# Fitting a minibinder to a DUF4189 domain

The binder covers a broad surface of strands, loops and helix edges on a DUF4189 domain-containing protein from Pseudomonadota. Exposed aromatic rings and prolines lie there among charged side chains and accessible backbone. Every structure and binding effect described here is computed, and none has been measured.

Target sequence: MKCLRILLTLAFGALALQSYQAHAEGRCPDGYFPVGGGGAGWEGCAPMGGDEGPARQAPPRWETRWGAVAVTNGAYGFSHSYEDEGQAVKEALAQCSNNAGGATCTLKQSYHDQCIALAWGRKGSNSVAAPEVAQAESLALDNCSKRTQDCKIFYSGCSLPERVN

Starting binder: QRSESQRLREIYEALVREFLSGSSGRLSPEQAALLQSAYRAYQAALEEELREYVIERFGREAYERWKERMLREGLRASDLWDD

Folding the sequences together gives this model.
Amino acid sequence: MKCLRILLTLAFGALALQSYQAHAEGRCPDGYFPVGGGGAGWEGCAPMGGDEGPARQAPPRWETRWGAVAVTNGAYGFSHSYEDEGQAVKEALAQCSNNAGGATCTLKQSYHDQCIALAWGRKGSNSVAAPEVAQAESLALDNCSKRTQDCKIFYSGCSLPERVN
Amino acid sequence: QRSESQRLREIYEALVREFLSGSSGRLSPEQAALLQSAYRAYQAALEEELREYVIERFGREAYERWKERMLREGLRASDLWDD
């Protein structure tokens, strides 16, 4: 009549993760890796390949890259993959002015670590930056089409983080 | 060993130097198409390498949150309309 010792083989061992549900603060933001350009780290977060694990050589470092788009009536210019935002902007403006026979251009936007698209229709243009080039193109066309007709992509490209080691 | 995107970047940059060094600054249609193709191949390889690295090191959820943050930043800068 005495009980058989039954081993409870419930998946109870899967609940041994008690110490890791709460994030207080003082870490790199979740889903971020350090993409600070030109040696400017993000708040002391190195490329997410700082020291981790037991072991090995330092992991790949990925650094921020900048691009820009500039426009004027009838012309545009672009830059990509610059370490410095200011230089990305200068290149886009210079290229636009060259394409416009020396006319003054206006910065449309600068962007980093993602993609951009420039849509142009009958009555104007817009640019959209997004993590993926197809997304940037779709959003730029959608935005352009809400405001004017005959919208089309004139430029798309990326300035994604570059591996430097 | 250099990565695929590093190799494709070197090809792209070499084509830029070749096509623009000896010209009046104009590209033929064939040169423009080749530059565009090389540029897109380089960018596609880089995008995949970055995605693979972030997912392997930090997980898919971290990669998706990073993309969401970049999108919010990009959209804030993108509301400009130019007449």
């Amino acid at each position: 009549m005495k009980c058989l010792r039954i081993l409870l083989t419930l998946a109870f061992g899967a609940l041994a993760l008690q110490s890791y549900q709460a994030h207080a603060e003082g870490r790199c933001p979740d889903g971020y890796f350090p993409v600070g350009g030109g040696g400017a780290g993000w708040e002391g977060c190195a490329p997410m390949g700082g020291d981790e694990g037991p072991a090995r050589q330092a992991p790949p470092r990925w650094e921020t890259r900048w691009g820009a788009v500039a426009v004027t009536n009838g012309a545009y210019g672009f830059s990509h993959s610059y370490e410095d935002e200011g230089q990305a902007v200068k290149e886009a403006l210079a290229q636009c002015s060259n394409n416009a026979g020396g006319a003054t251009c206006t910065l449309k936007q600068s962007y980093h670590d993602q993609c951009i698209a420039l849509a142009w229709g009958r009555k104007g243009s817009n640019s959209v930056a997004a993590p993926e080039v197809a997304q940037a193109e779709s959003l730029a066309l959608d935005n352009c089409s809400k405001r004017t007709q005959d919208c089309k992509i004139f430029y798309s490209g990326c300035s994604l983080p570059e591996r430097v080691n | 060993q250099r990565s695929e995107s590093q190799r494709l970047r070197e090809i792209y940059e070499a084509l830029v130097r070749e096509f623009l060094s000896g010209s009046s600054g104009r590209l033929s249609p064939e040169q423009a198409a080749l530059l565009q193709s090389a540029y897109r191949a380089y960018q596609a390889a880089l995008e995949e390498e970055l995605r693979e690295y972030v997912i392997e090191r930090f997980g898919r959820e971290a990669y998706e949150r990073w993309k969401e943050r970049m999108l919010r930043e990009g959209l804030r800068a993108s509301d400009l309309w130019d007449d």

The binder has 83 residues, arranged as three helices and a tail. Helix 1 reaches target H80 and E162, helix 2 runs past target C158 to P161 and W62, and helix 3 meets target H112 and P131. The tail lies along target G124 to N126.

Each design mutates the working design, the best so far, which begins as the starting binder. Residues belong to the binder unless marked as the target's.

## 1. F58L and E73V

Relative to the working design, F58L and E73V weaken the predicted association. In helix 2, L58 finds target Y32, where phenylalanine had no steady partner. In helix 3, valine cannot keep the hydrogen bond from E73 to target H112. The binder also shifts, and neither mutation can be singled out.

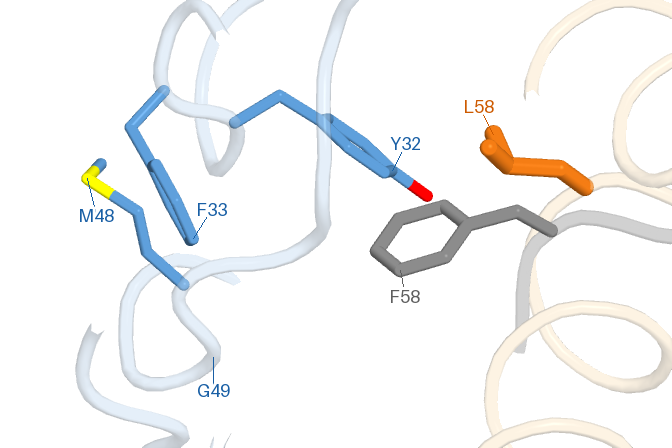
F58L near target Y32 and F33, with the old side chain gray, the new one orange and target residues blue. The close-ups each come from a single predicted structure, whose polar contacts are dashed; the description keeps to bonds found in a majority of the models.

## 2. R9E, Y42A and D79E

Engineered into the working design, R9E, Y42A and D79E loosen modelled binding. Target E162 loses both its salt bridge with R9 and its hydrogen bond with Y42, and now faces another negative charge. That repulsion plausibly contributes. Position 79, in the tail, loses only a marginal contact.

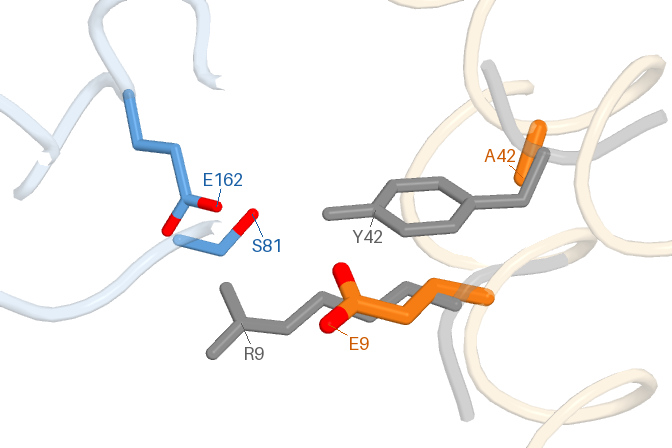
R9E and Y42A beside target S81 and E162.

## 3. L50F and Y53D

The predicted consequence of L50F and Y53D is stronger binding. F50 keeps leucine's partners, target W62 and P161, but offers them a broad aromatic face. D53 stays against target P60 and replaces tyrosine's packing on target W62 with a hydrogen bond, as suits a carboxylate near an indole NH. Either could help, and the pose shifts too. Both mutations enter the working design.

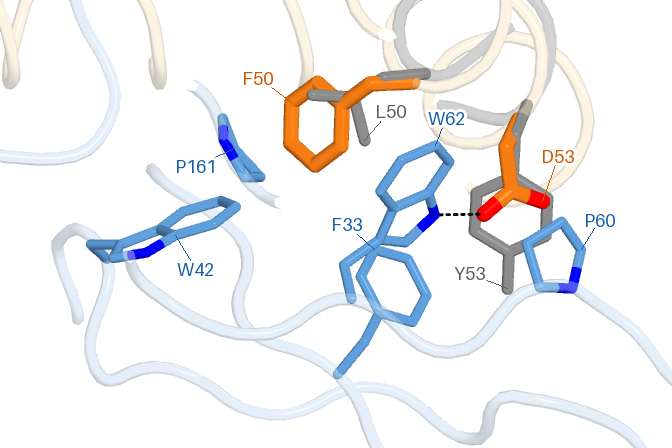
L50F and Y53D near target P60, W62 and P161, with the old binder laid onto the new pose.

## 4. E13D, D53L and R69Y

As a result of E13D, D53L and R69Y, much predicted affinity is lost. L53 packs against target W62 and R163 but cannot hydrogen-bond to the indole, which may be costly. Y69 loses arginine's contact with target G41, D13 has no steady partner, and the binder moves.

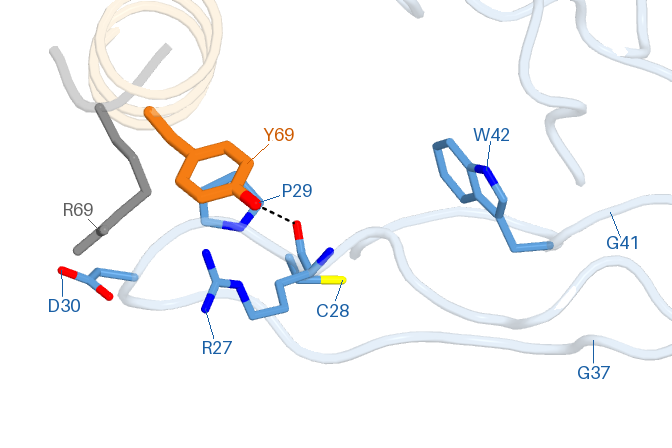
R69Y near target D30, G41 and W42.

## 5. L46Y and E47T

Compared with the working design, L46Y and E47T weaken the computed association. Locally, both look attractive: Y46 hydrogen-bonds to the backbone of target P161 and R163, while T47 removes a negative charge near target E132. Both pack on target L160. However, the binder shifts and loses contacts through Q6, Q43 and E49, perhaps offsetting those gains.

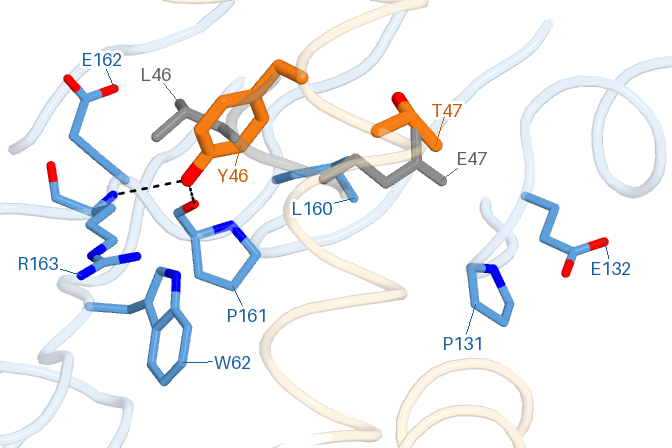
L46Y and E47T among target E132 and L160 to R163.

## 6. G74I and W81E

Introducing G74I and W81E greatly loosens predicted binding, and no reliable pose emerges. Previously, the G74 backbone hydrogen-bonded to target Q109, and W81 nestled among target G124 to N126, C144, R147 and T148. Glutamate seems a poor substitute for that ring, although isoleucine could also crowd the end of helix 3.

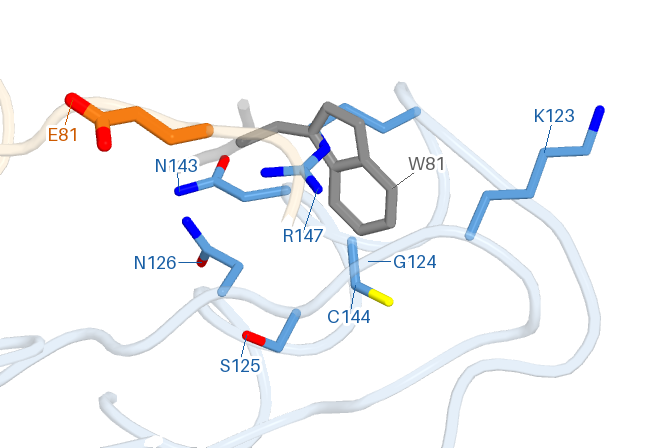
W81E near target G124 to N126, C144 and R147.

## 7. Y42L and A77L

The expected consequence of Y42L and A77L is weaker binding. Y42 only grazed target E162, as A77 did target K108 and Q109, and neither leucine finds a steady partner. The pose shifts, but these small local losses do not clearly explain the result.

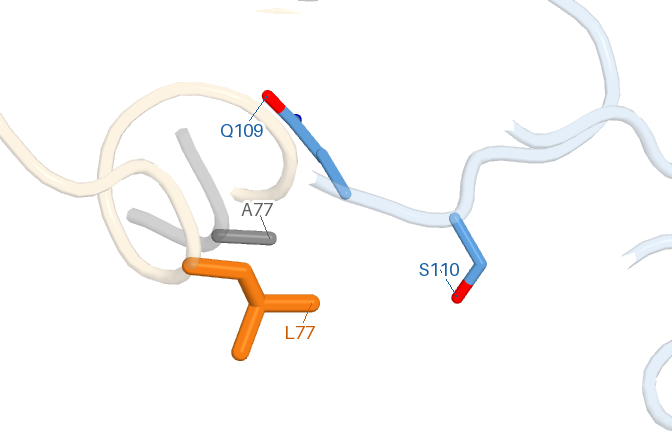
A77L beside target Q109 and S110.

## 8. A33V and W81F

With A33V and W81F, predicted affinity is essentially neither gained nor lost. Position 33 makes no steady target contact before or after. F81 keeps the same partners as tryptophan, suggesting that this pocket accepts an aromatic ring without needing the indole itself. The working design retains W81.

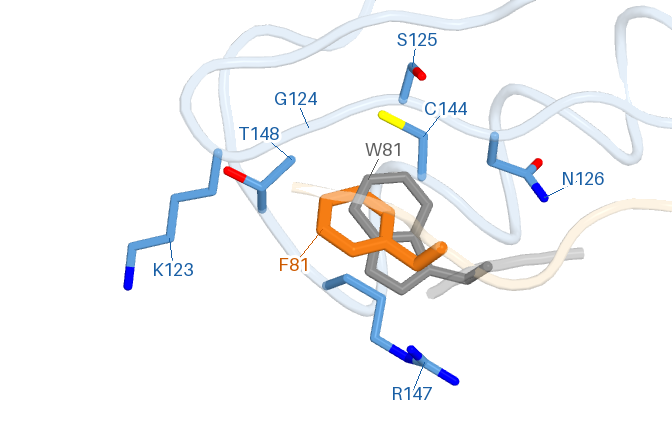
W81F among target G124 to N126, C144, R147 and T148.

## 9. Q36Y and Q43W

Relative to the working design, Q36Y and Q43W barely alter the modelled association. Y36 gains hydrogen bonding to target S156. W43 packs on target G157 and C158, giving up glutamine's hydrogen bond to the latter's backbone and its packing on target L160. Gains and losses may cancel, and neither mutation is kept.

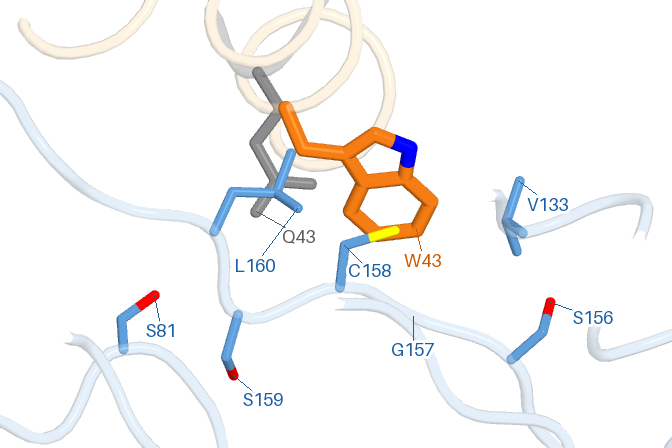
Q43W along target S156 to L160.

## 10. E73Q and S78L

Built into the working design, E73Q and S78L roughly preserve predicted binding. Q73 merely brushes target H112, where glutamate made a hydrogen bond. L78 trades serine's hydrogen bonds to target Q109 and A129 for packing on target N143, while staying against target V128. These hydrogen bonds appear replaceable, but the working design stands.

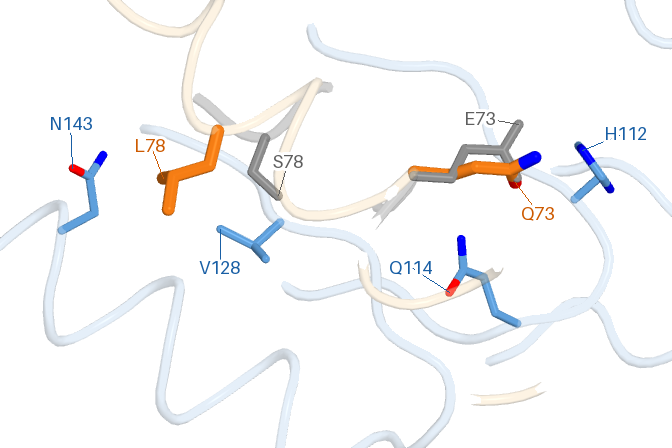
S78L and E73Q near target H112, V128 and N143, with the old binder laid onto the new pose.

## 11. R40F, Y42W and D79Q

The computed consequence of R40F, Y42W and D79Q is stronger binding. F40 lies against target G157, where arginine had no steady contact; glycine leaves room for a ring to approach the backbone. W42 packs on target H80, as does Y12 in the shifted pose. Q79 exchanges a backbone hydrogen bond with target S127 for packing on target K108. The added packing plausibly helps, though the credit cannot be divided. All three are carried forward.

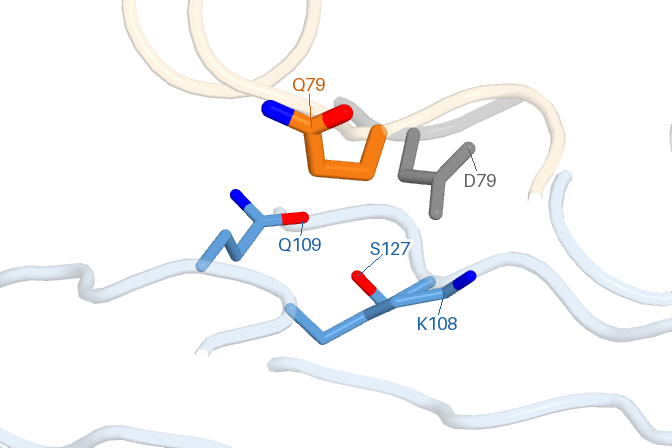
D79Q near target K108, Q109 and S127.

## 12. F50I, R72T and S78V

As a result of F50I, R72T and S78V, predicted affinity falls steeply, leaving no trustworthy pose. F50 had packed among target W42, W62 and P161, a site that branched isoleucine may fill poorly. R72 had no steady partner. Valine lacks the hydroxyl of S78, but so did the leucine tolerated in design 10, making position 50 a reasonable suspect.

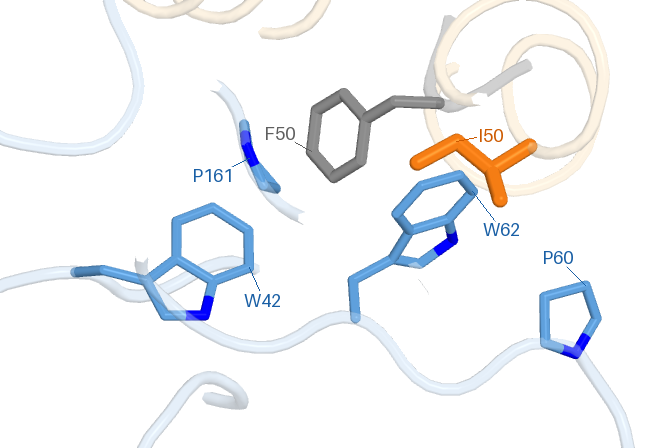
F50I near target W42, W62 and P161, with the variant laid onto the earlier pose.

## 13. L46M, E73R and A77E

Against the working design, L46M, E73R and A77E sharply weaken the predicted association. M46 keeps leucine's contact with target E162 but loses target L160. R73 retains a hydrogen bond to target H112 and adds a salt bridge with target D30, while position 77 still only skims target Q109. The contacts do not explain so large a drop.

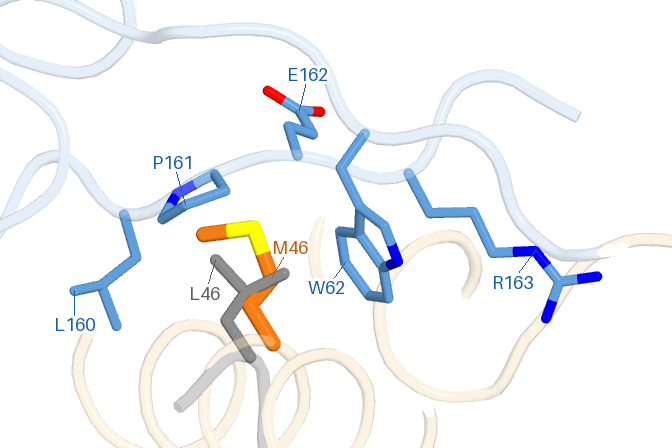
L46M near target W62 and L160 to R163.

## 14. L46Y, F50Y and L71M

Engineered together, L46Y, F50Y and L71M greatly loosen modelled binding, and the pose becomes uncertain. The tyrosines bring hydroxyls to the largely nonpolar patch around target L160 and P161, which may disfavor them. Flexible methionine replaces a leucine that packed on target A130, P131 and Q135. Any of these could be responsible.

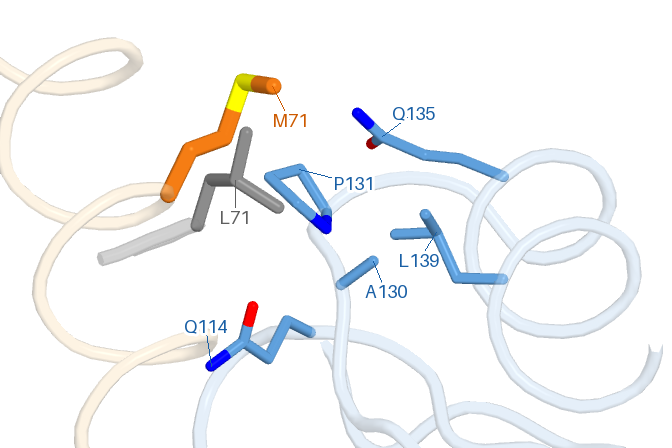
L71M near target A130, P131 and Q135, with the variant laid onto the earlier pose.

## 15. D53E, L71F and L75H

The predicted consequence of D53E, L71F and L75H is weaker binding. E53 keeps the charge and the contact with target P60 but loses the hydrogen bond to target W62, hinting that length matters. F71 trades target Q135 for target L139, H75 loses leucine's faint contacts, and the binder shifts.

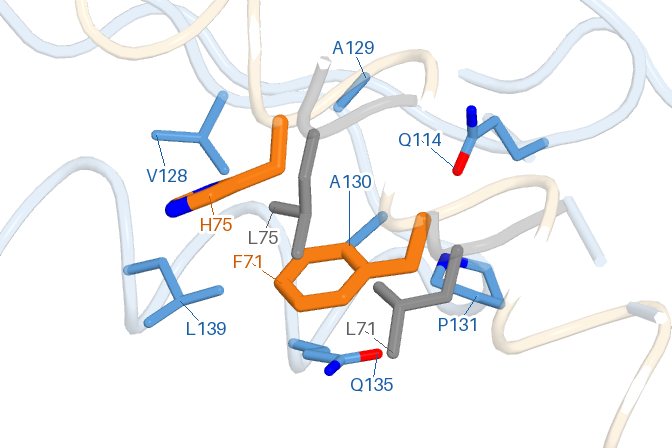
L71F and L75H near target P131, Q135 and L139.

## 16. R9K and L75I

With R9K and L75I, expected affinity is about unchanged. K9 preserves the salt bridge with target E162, though it also approaches the like-charged target R65. I75 packs on target L139, which leucine only grazed. Neither mutation is kept.

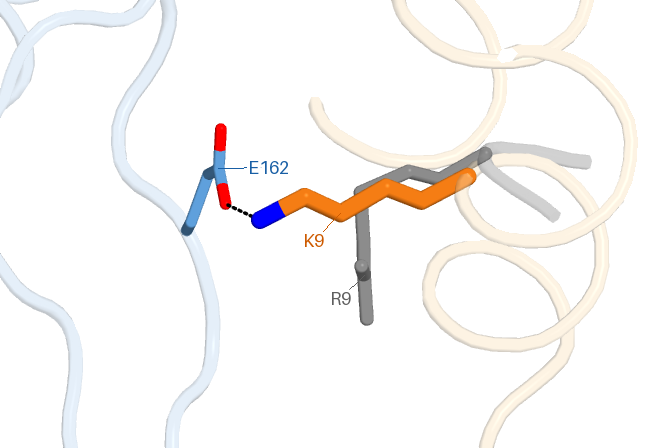
R9K beside target E162.

## What this target wants

Design 11 is the best overall. It carries R40F, Y42W, L50F, Y53D and D79Q, has a confidently modelled interface, and is predicted to bind far better than the starting binder.

Final binder: QRSESQRLREIYEALVREFLSGSSGRLSPEQAALLQSAYFAWQAALEEEFREDVIERFGREAYERWKERMLREGLRASQLWDD

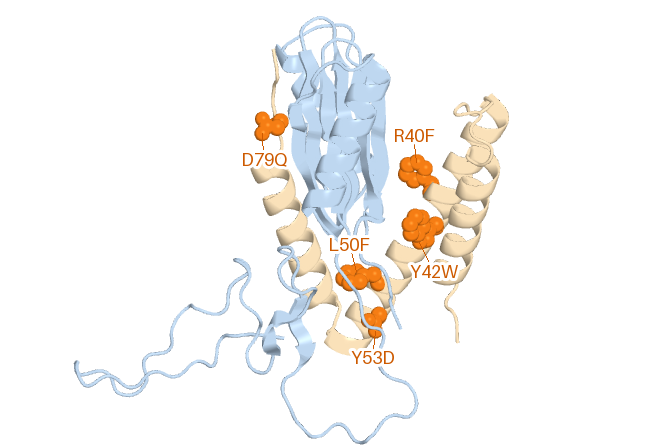
The final complex, with the target pale blue, the binder pale orange and side chains that differ from the start as orange spheres.

Because the mutations came in groups, each position's preference is an inference. Along helix 2, the predictions favor aromatic packing: Y39 and F40 against target G157, binder W42 against target H80, and F50 among target W42, W62 and P161. They also favor a short hydrogen-bond acceptor, D53, beside target W62, and leucine at positions 46 and 71, against target L160 and P131 respectively.

Elsewhere, they favor arginine or lysine at position 9 facing target E162, and tryptophan or phenylalanine at position 81 in the pocket by target C144. Positions 36, 43 and 78 show some latitude.

The predictions argue against an acid at position 9 or 81, isoleucine or tyrosine at 50, leucine or glutamate at 53, and tyrosine or methionine at 46. They also caution against trusting a new salt bridge or hydrogen bond without checking the rest of the interface.